Side-chain swaps in a minibinder against ribosomal protein S16

The target was 40S ribosomal protein S16.

Target sequence: MSAVQTFGKKKTATAVAHVTPGRGLIRLNGAPISLVEPALLRYKVYEPVLVVGSDKFANIDIRLRVKGGGHVSQLYALRQAIAKGVVAFYAKNEDAASALELKKTLIAYDRTLLVADPRRAEPKKFGGRGARARRQKSYR

Starting minibinder: DELEERIRRAVAGSPENRARFEELMRLAEEIKRVESAEEFYRIYERSYELVSLLMLADDELFDLGLALYERMQAEYERIAEEHQ

Predicted starting complex, target first:
């Protein structure tokens, strides 16, 4: 089982998530996520877990760090990082159908959980219009 | 330069993070010579993993790593466009 890393972003807030095989532990800035205050806002960070079901998180650990923006923006960045993280973990370590089902469930709840992260986005297209020769080189 | 120097100092006390940073710097040079999409995306994915792990280490490395990530994103995008 391989780790995955994802970013979440809201306004100027940026969150990073490192998702590894584990036992369901979620830590933020080195502390258990259960210590996030206030409790009402802690619930927003848990939304991906509640939406897809805690069983999907039972065998993974998530390490989170967030900085920038205001408090609310940070919580939105964090929930996005978690949502993207679980989808990416299943895509890499289970199968595409499982990952797609998780993605559909999260989008149906709130599309902003999975909106593409500009900072994570792949470069547009490697080997554009003049790429015929480069495609031939890629047989290496 | 100045960013790389700050990061090098910030990871000096951690052999693990120092190794991650050194590998990241090697990949940043390697990608300048890449000729295939497969190799480009392999380097890109590994670079992304390394910078993400540095950002998770502490608050100082978070800020420095994010700045490095943004610079790397711009550079890697430029390289990809040069091959269009």
């Amino acid at each position: 089982m391989s780790a995955v890393q994802t970013f979440g972003k809201k306004k100027t807030a940026t969150a990073v998530a490192h998702v590894t095989p584990g036992r369901g532990l979620i830590r933020l800035n080195g502390a258990p996520i259960s210590l996030v205050e206030p409790a009402l806002l802690r619930y927003k960070v848990y939304e991906p877990v509640l939406v897809v079901g805690s069983d999907k998180f039972a065998n993974i650990d998530i390490r989170l760090r967030v900085k920038g923006g205001g408090h609310v923006s940070q919580l939105y960045a964090l929930r996005q990082a978690i949502a993207k993280g679980v989808v990416a973990f299943y895509a890499k370590n289970e199968d595409a159908a499982s990952a797609l089902e998780l993605k559909k469930t999260l989008i149906a709840y709130d599309r902003t959980l999975l909106v593409a992260d500009p900072r994570r986005a792949e470069p547009k297209k490697f080997g554009g219009r003049g790429a015929r020769a480069r495609r031939q080189k890629s047989y290496r | 330069d100045e960013l790389e120097e700050r990061i090098r100092r910030a990871v000096a006390g951690s052999p693990e993070n120092r190794a991650r940073f050194e590998e990241l710097m090697r990949l940043a040079e390697e990608i300048k010579r890449v000729e295939s999409a497969e190799e480009f995306y392999r380097i890109y994915e590994r670079s992304y993993e390394l910078v993400s792990l540095l950002m998770l280490a502490d608050d100082e490395l978070f800020d420095l790593g994010l700045a490095l990530y943004e610079r790397m994103q711009a550079e890697y995008e430029r390289i990809a466009e040069e091959h269009q």

Every structure and binding outcome described here was computed, not measured.

The first candidate carried Y48N/Y69H. Binder Y48, in helix 3, lay against target Q5, F7 and R120 and hydrogen-bonded to the Q5 backbone, while binder Y69, in helix 4, bonded to the backbone of target R119 and R120. Predicted binding with the pair improved. N48 only grazed target Q5, and H69 settled against target F7. Shedding bulk may have let the helices seat better, though neither swap was tested alone. Both were carried forward.

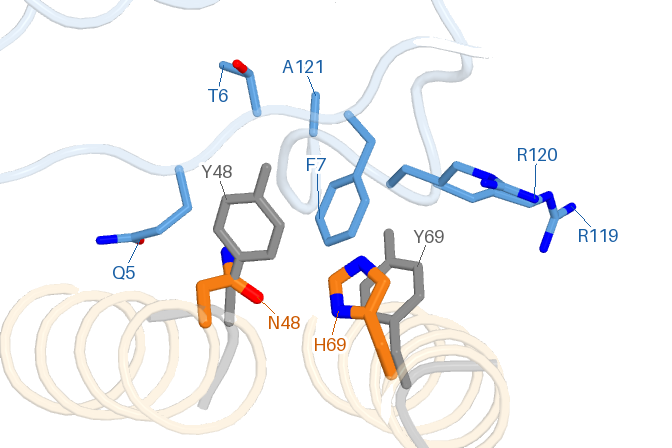
Y48N/Y69H near target Q5, F7, R119 and R120, with old side chains gray, new ones orange and target residues blue. Here and below, any dashes link polar atoms that lie close in one sampled model; a bond that most other predictions lack is treated as absent in the text.

E35S/N48L changed a loop residue that skimmed target F126 and the asparagine beside target Q5. Next to the best design so far, this candidate was predicted to bind about equally well. S35 stayed peripheral, and L48 rested on target Q5, apparently adding little. Neither swap was kept.

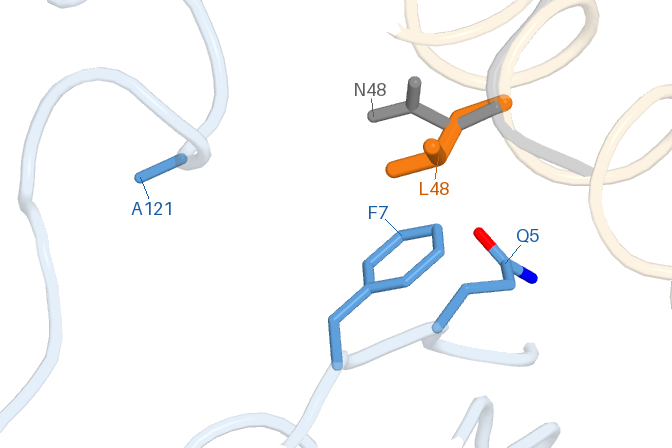
N48L beside target Q5, F7 and A121.

In E49V/L53P/F62W, the glutamate had touched target Q5, the leucine target H18, and the phenylalanine target T14, V16, R65 and K67. The combination seemed to hurt modelled binding badly. No reliable complex emerged, so the new contacts were unknown. Proline lacks a backbone amide hydrogen and may have disrupted helix 3.

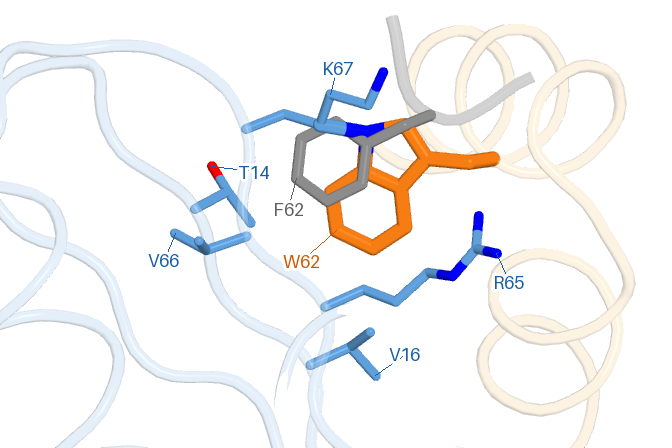
F62W among target T14, V16, R65 and K67.

Y44K/F62W/A80L combined the same tryptophan with swaps at binder Y44, which met target E122 and P123, and binder A80, which met target F126. Predicted binding worsened sharply, and the binder's placement was uncertain. Two poor results with W62 suggested that its ring was too large for the site, although other swaps accompanied it each time.

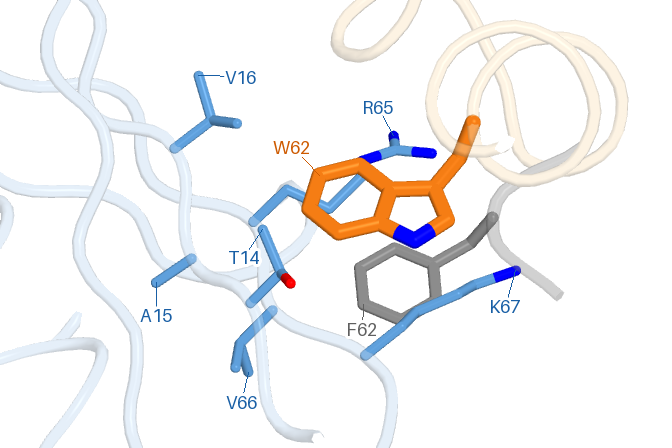
F62W with target T14, A15, V16 and R65 to K67.

H69Y/Q73W/A80Y enlarged three helix 4 residues: the histidine on target F7, a glutamine just reaching target R120 and P123, and the alanine on target F126. This candidate was expected to bind worse than the best design so far. Its docking was unresolved; three large rings may have crowded one helix face.

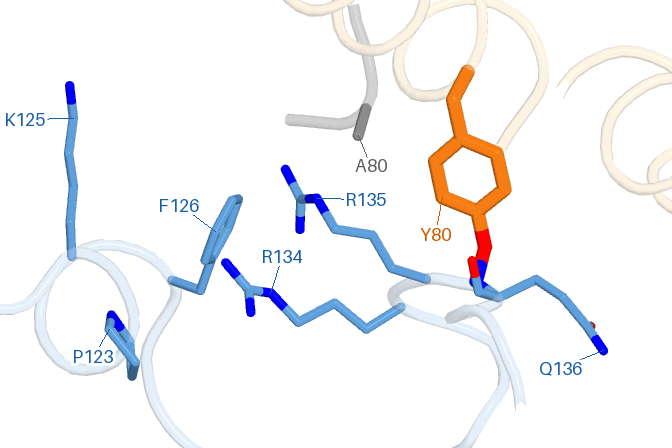
A80Y near target P123, K125 and F126.

F40I/D63T/H69N replaced a ring lying on target P123 and F126, an aspartate salt-bridged to target K67, and the histidine against target F7. The swaps appeared to weaken computed binding greatly, leaving no dependable arrangement. Losing a charge pair and two ring contacts together was a plausible cause.

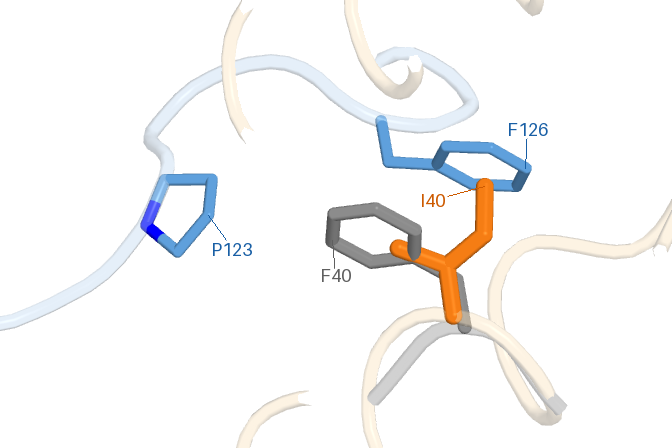
F40I by target P123 and F126, with the variant laid onto the earlier design's pose.

F40S/E49N/L56Y again altered the residues facing target P123, F126 and Q5, along with binder L56, which nestled among target V16, H18 and R63 to R65. Predicted binding fell steeply. The new contacts could not be trusted, but a long, polar-tipped tyrosine might fit poorly where leucine had been so closely surrounded.

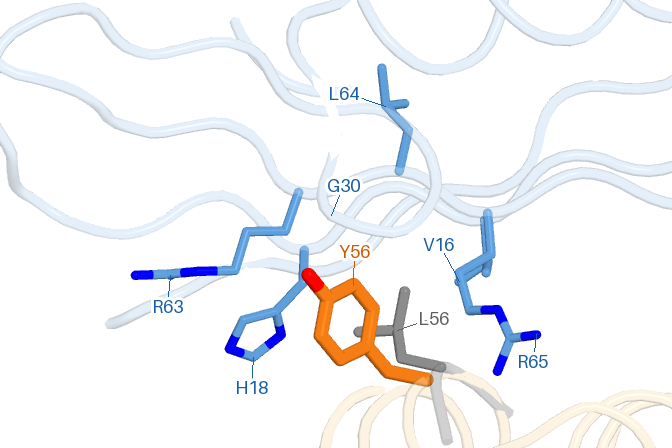
L56Y among target V16, H18 and R63 to R65.

E49Y/D59Q/F62V changed the glutamate on target Q5, an aspartate paired with target R65, and the phenylalanine spanning the target's strands. Compared with the best design so far, it was predicted to bind far worse, with no clear binding geometry. Neutral glutamine cannot form a salt bridge and valine covers less surface than phenylalanine, so either could have contributed.

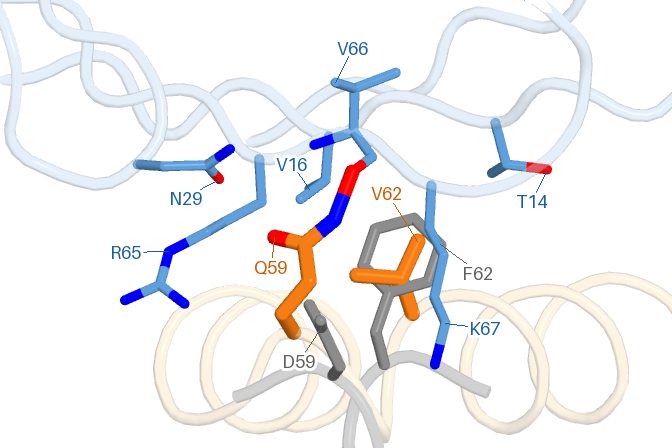
F62V and D59Q near target T14, V16, R65 and K67.

F40Y/Y41E/E81A involved residues along the target's tail: the phenylalanine on P123 and F126, the tyrosine on F126, and a glutamate brushing K125. These swaps seemed neutral for modelled binding and were not kept. Y40 still met target F126, E41 only skimmed target K125, and A81 had no lasting partner. Binder E77 gained contact with target K124, while binder Y44 lost target E122. Contacts with the tail appeared fairly interchangeable.

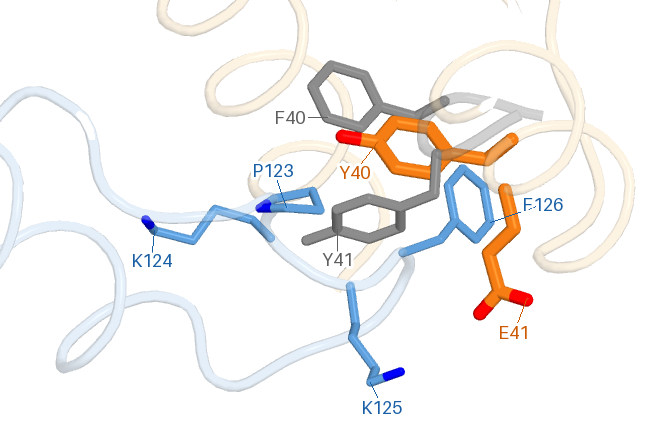
F40Y/Y41E alongside target P123 to F126.

In Y41N/L66S/H83L, the tyrosine and histidine had both touched target F126, and the leucine target T14. Predicted binding worsened, and the complex was poorly defined. Since position 41 had just tolerated glutamate, the loss of hydrophobic L66 was a reasonable, unproven suspect.

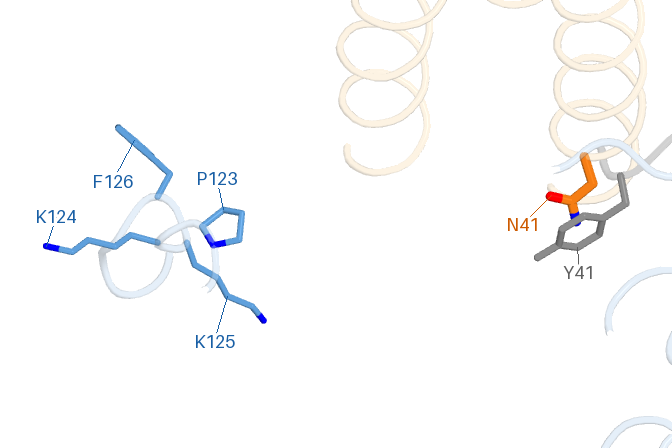
Y41N beside target P123 to F126.

Y41M/N48Q/L53Q changed the tyrosine on target F126, the asparagine near target Q5 and the leucine on target H18. Against the best design so far, it was expected to bind much more weakly. No credible placement emerged. As with the earlier proline, removing L53 may have cost useful nonpolar packing.

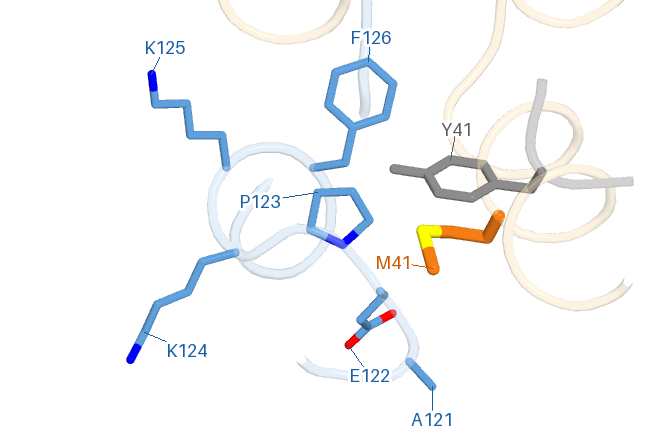
Y41M alongside target A121 to F126.

S36T/M55I altered a loop serine that scarcely reached target F126 and a methionine lying on target F7 and V16. The pair seemed very damaging to computed binding, and the docking became uncertain. M55I was the likelier cause, since a β-branched isoleucine may not reach where flexible methionine does.

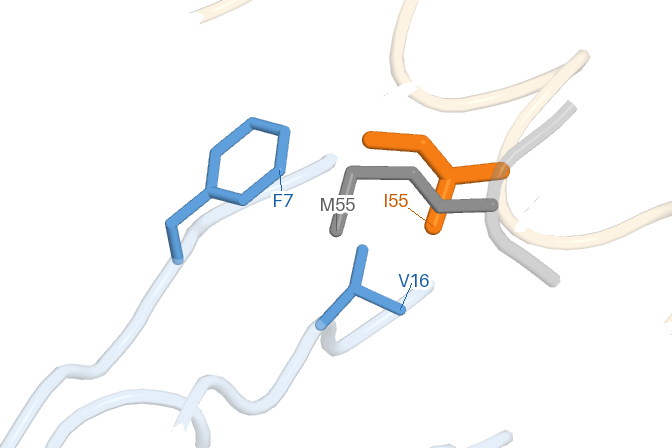
M55I facing target F7 and V16.

E45D/S52V/A57Q lay within helix 3, where the glutamate formed a salt bridge with target K92, the serine touched target Q5, and the alanine grazed target R65. Predicted binding improved greatly. V52 contacted target Q5, F7 and V16, D45 made a backbone hydrogen bond with target Q5, and Q57 brushed target R63 and R65. Binder E49 also gained a hydrogen bond to target H18. Valine plausibly covered the hydrophobic patch better than serine, but its share of the gain was not isolated. All three swaps were carried forward.

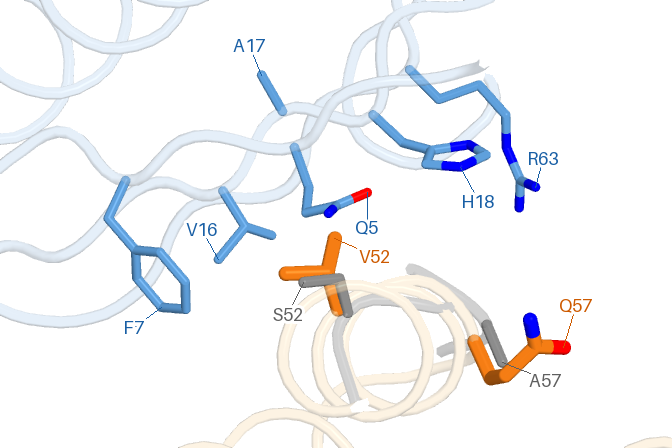
S52V/A57Q near target Q5, F7, V16, H18 and R63.

M55F/Q73R/A80M replaced the methionine on target F7 and V16, a glutamine now without a stable partner, and the alanine on target F126. This candidate was predicted to bind far worse than the best design so far. Its contacts were unresolved, but a second setback involving M55 suggested that shape mattered there as well as hydrophobicity.

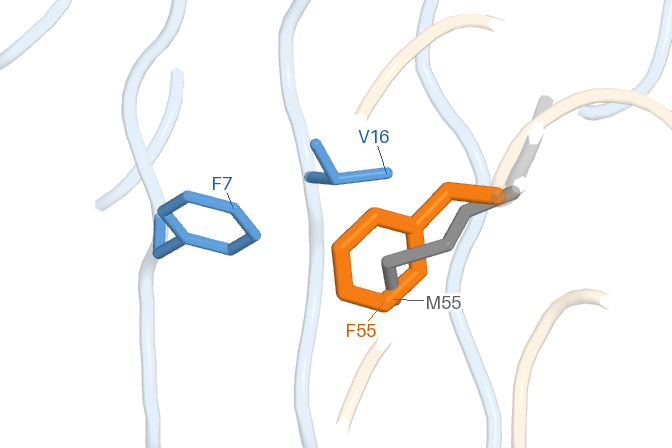
M55F facing target F7 and V16.

In Y41A/F62R/E82D, the tyrosine had met target P123 and F126, the phenylalanine target T14 and R65 to K67, and the glutamate nothing consistently. The set appeared to hurt modelled binding severely and gave no trustworthy complex. R62 would have brought positive charge beside target R65 and K67, probably adding repulsion to the loss of the ring.

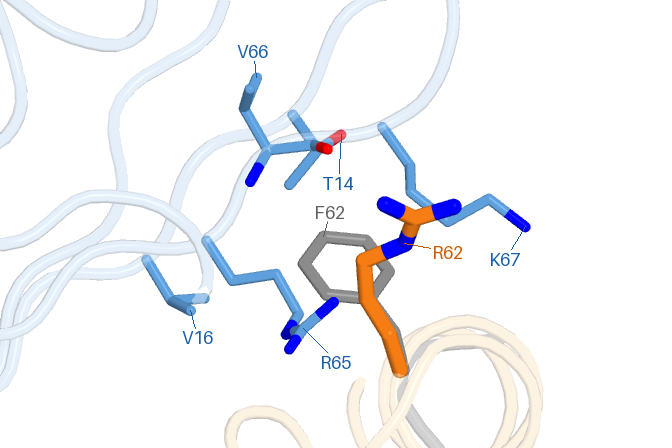
F62R near target T14, V16, R65 and K67, with the variant laid onto the earlier design's pose.

Y41D/Y44R/H69Y changed the tyrosine on target P123 and F126, another that no longer held a target contact, and the histidine on target F7. Predicted binding improved, and the swaps were kept. Neither D41 nor R44 engaged the target steadily, while Y69 lay against target F7. Binder D45 traded its hydrogen bond with target Q5 for a salt bridge to target K92, and binder L56 lost touch with target V16. The salt bridge may have helped, but the contacts did not clearly explain the gain.

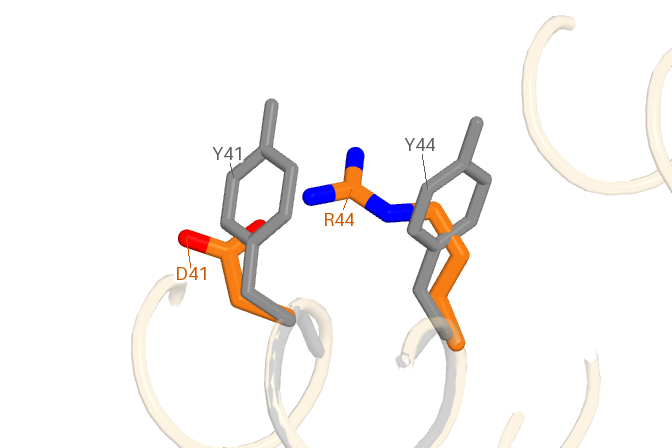
Y41D/Y44R with the old binder laid onto the new pose and no target residue close enough to draw.

N48Q/Q73R lengthened the asparagine that grazed target Q5 and a glutamine with no regular partner. Next to the best design so far, this candidate was expected to bind worse. The binder shifted, bringing Q48 onto target F126 and R73 against target K124 to F126. These new tail contacts may have come at the expense of a better fit on the strands.

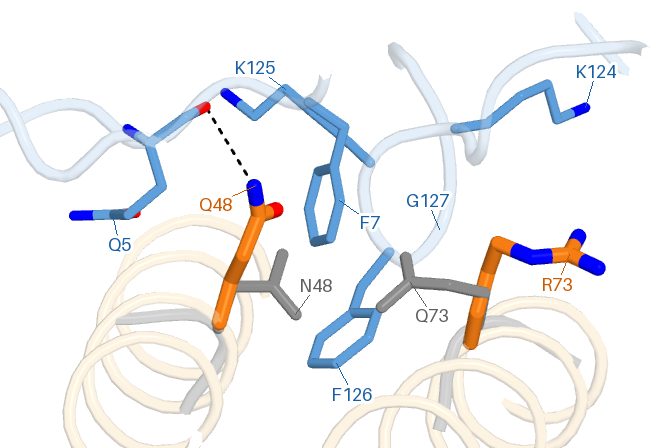
N48Q/Q73R with target Q5, F7 and K124 to G127, the old binder laid onto the new pose.

The best design overall was Y41D/Y44R/E45D/Y48N/S52V/A57Q, with position 69 back to its original tyrosine. It was predicted to bind far better than the start, through a confidently modelled interface.

Final sequence: DELEERIRRAVAGSPENRARFEELMRLAEEIKRVESAEEFDRIRDRSNELVVLLMLQDDELFDLGLALYERMQAEYERIAEEHQ

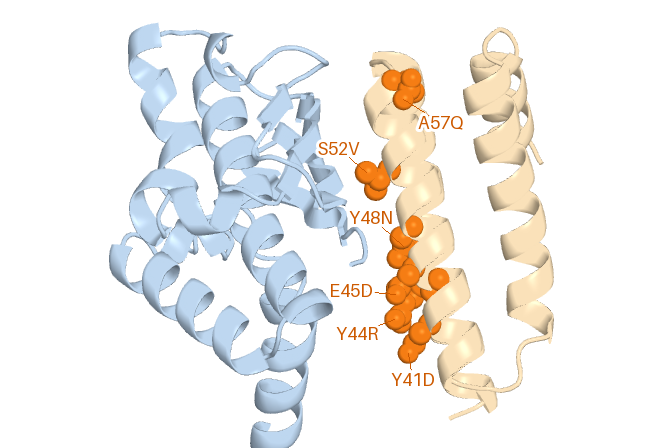
The final complex, with the target pale blue, the binder pale orange and side chains that differ from the start as orange spheres.

The predictions favored a binder whose helices 3 and 4 covered the target's strands with well-fitted nonpolar side chains. These were a compact V52 and flexible M55 on target F7 and V16, L53 on target H18, L56 against target H18 and R63 to R65, F62 across target T14, V16, R65 and K67, and a ring at position 69 on target F7. Around them, the models favored acidic partners for the target's basic residues: binder D45 for K92, D59 for R65 and D63 for K67. Binder E49 added a hydrogen bond to target H18, and binder Q57 a backbone hydrogen bond with target R65.

The predictions disfavored candidates that put proline in helix 3, neutralized D59 or D63, or replaced L53, M55, L56 or F62, although each such swap came with others. Reaching for the target's tail around F126 brought no predicted advantage, and the final interface did without it.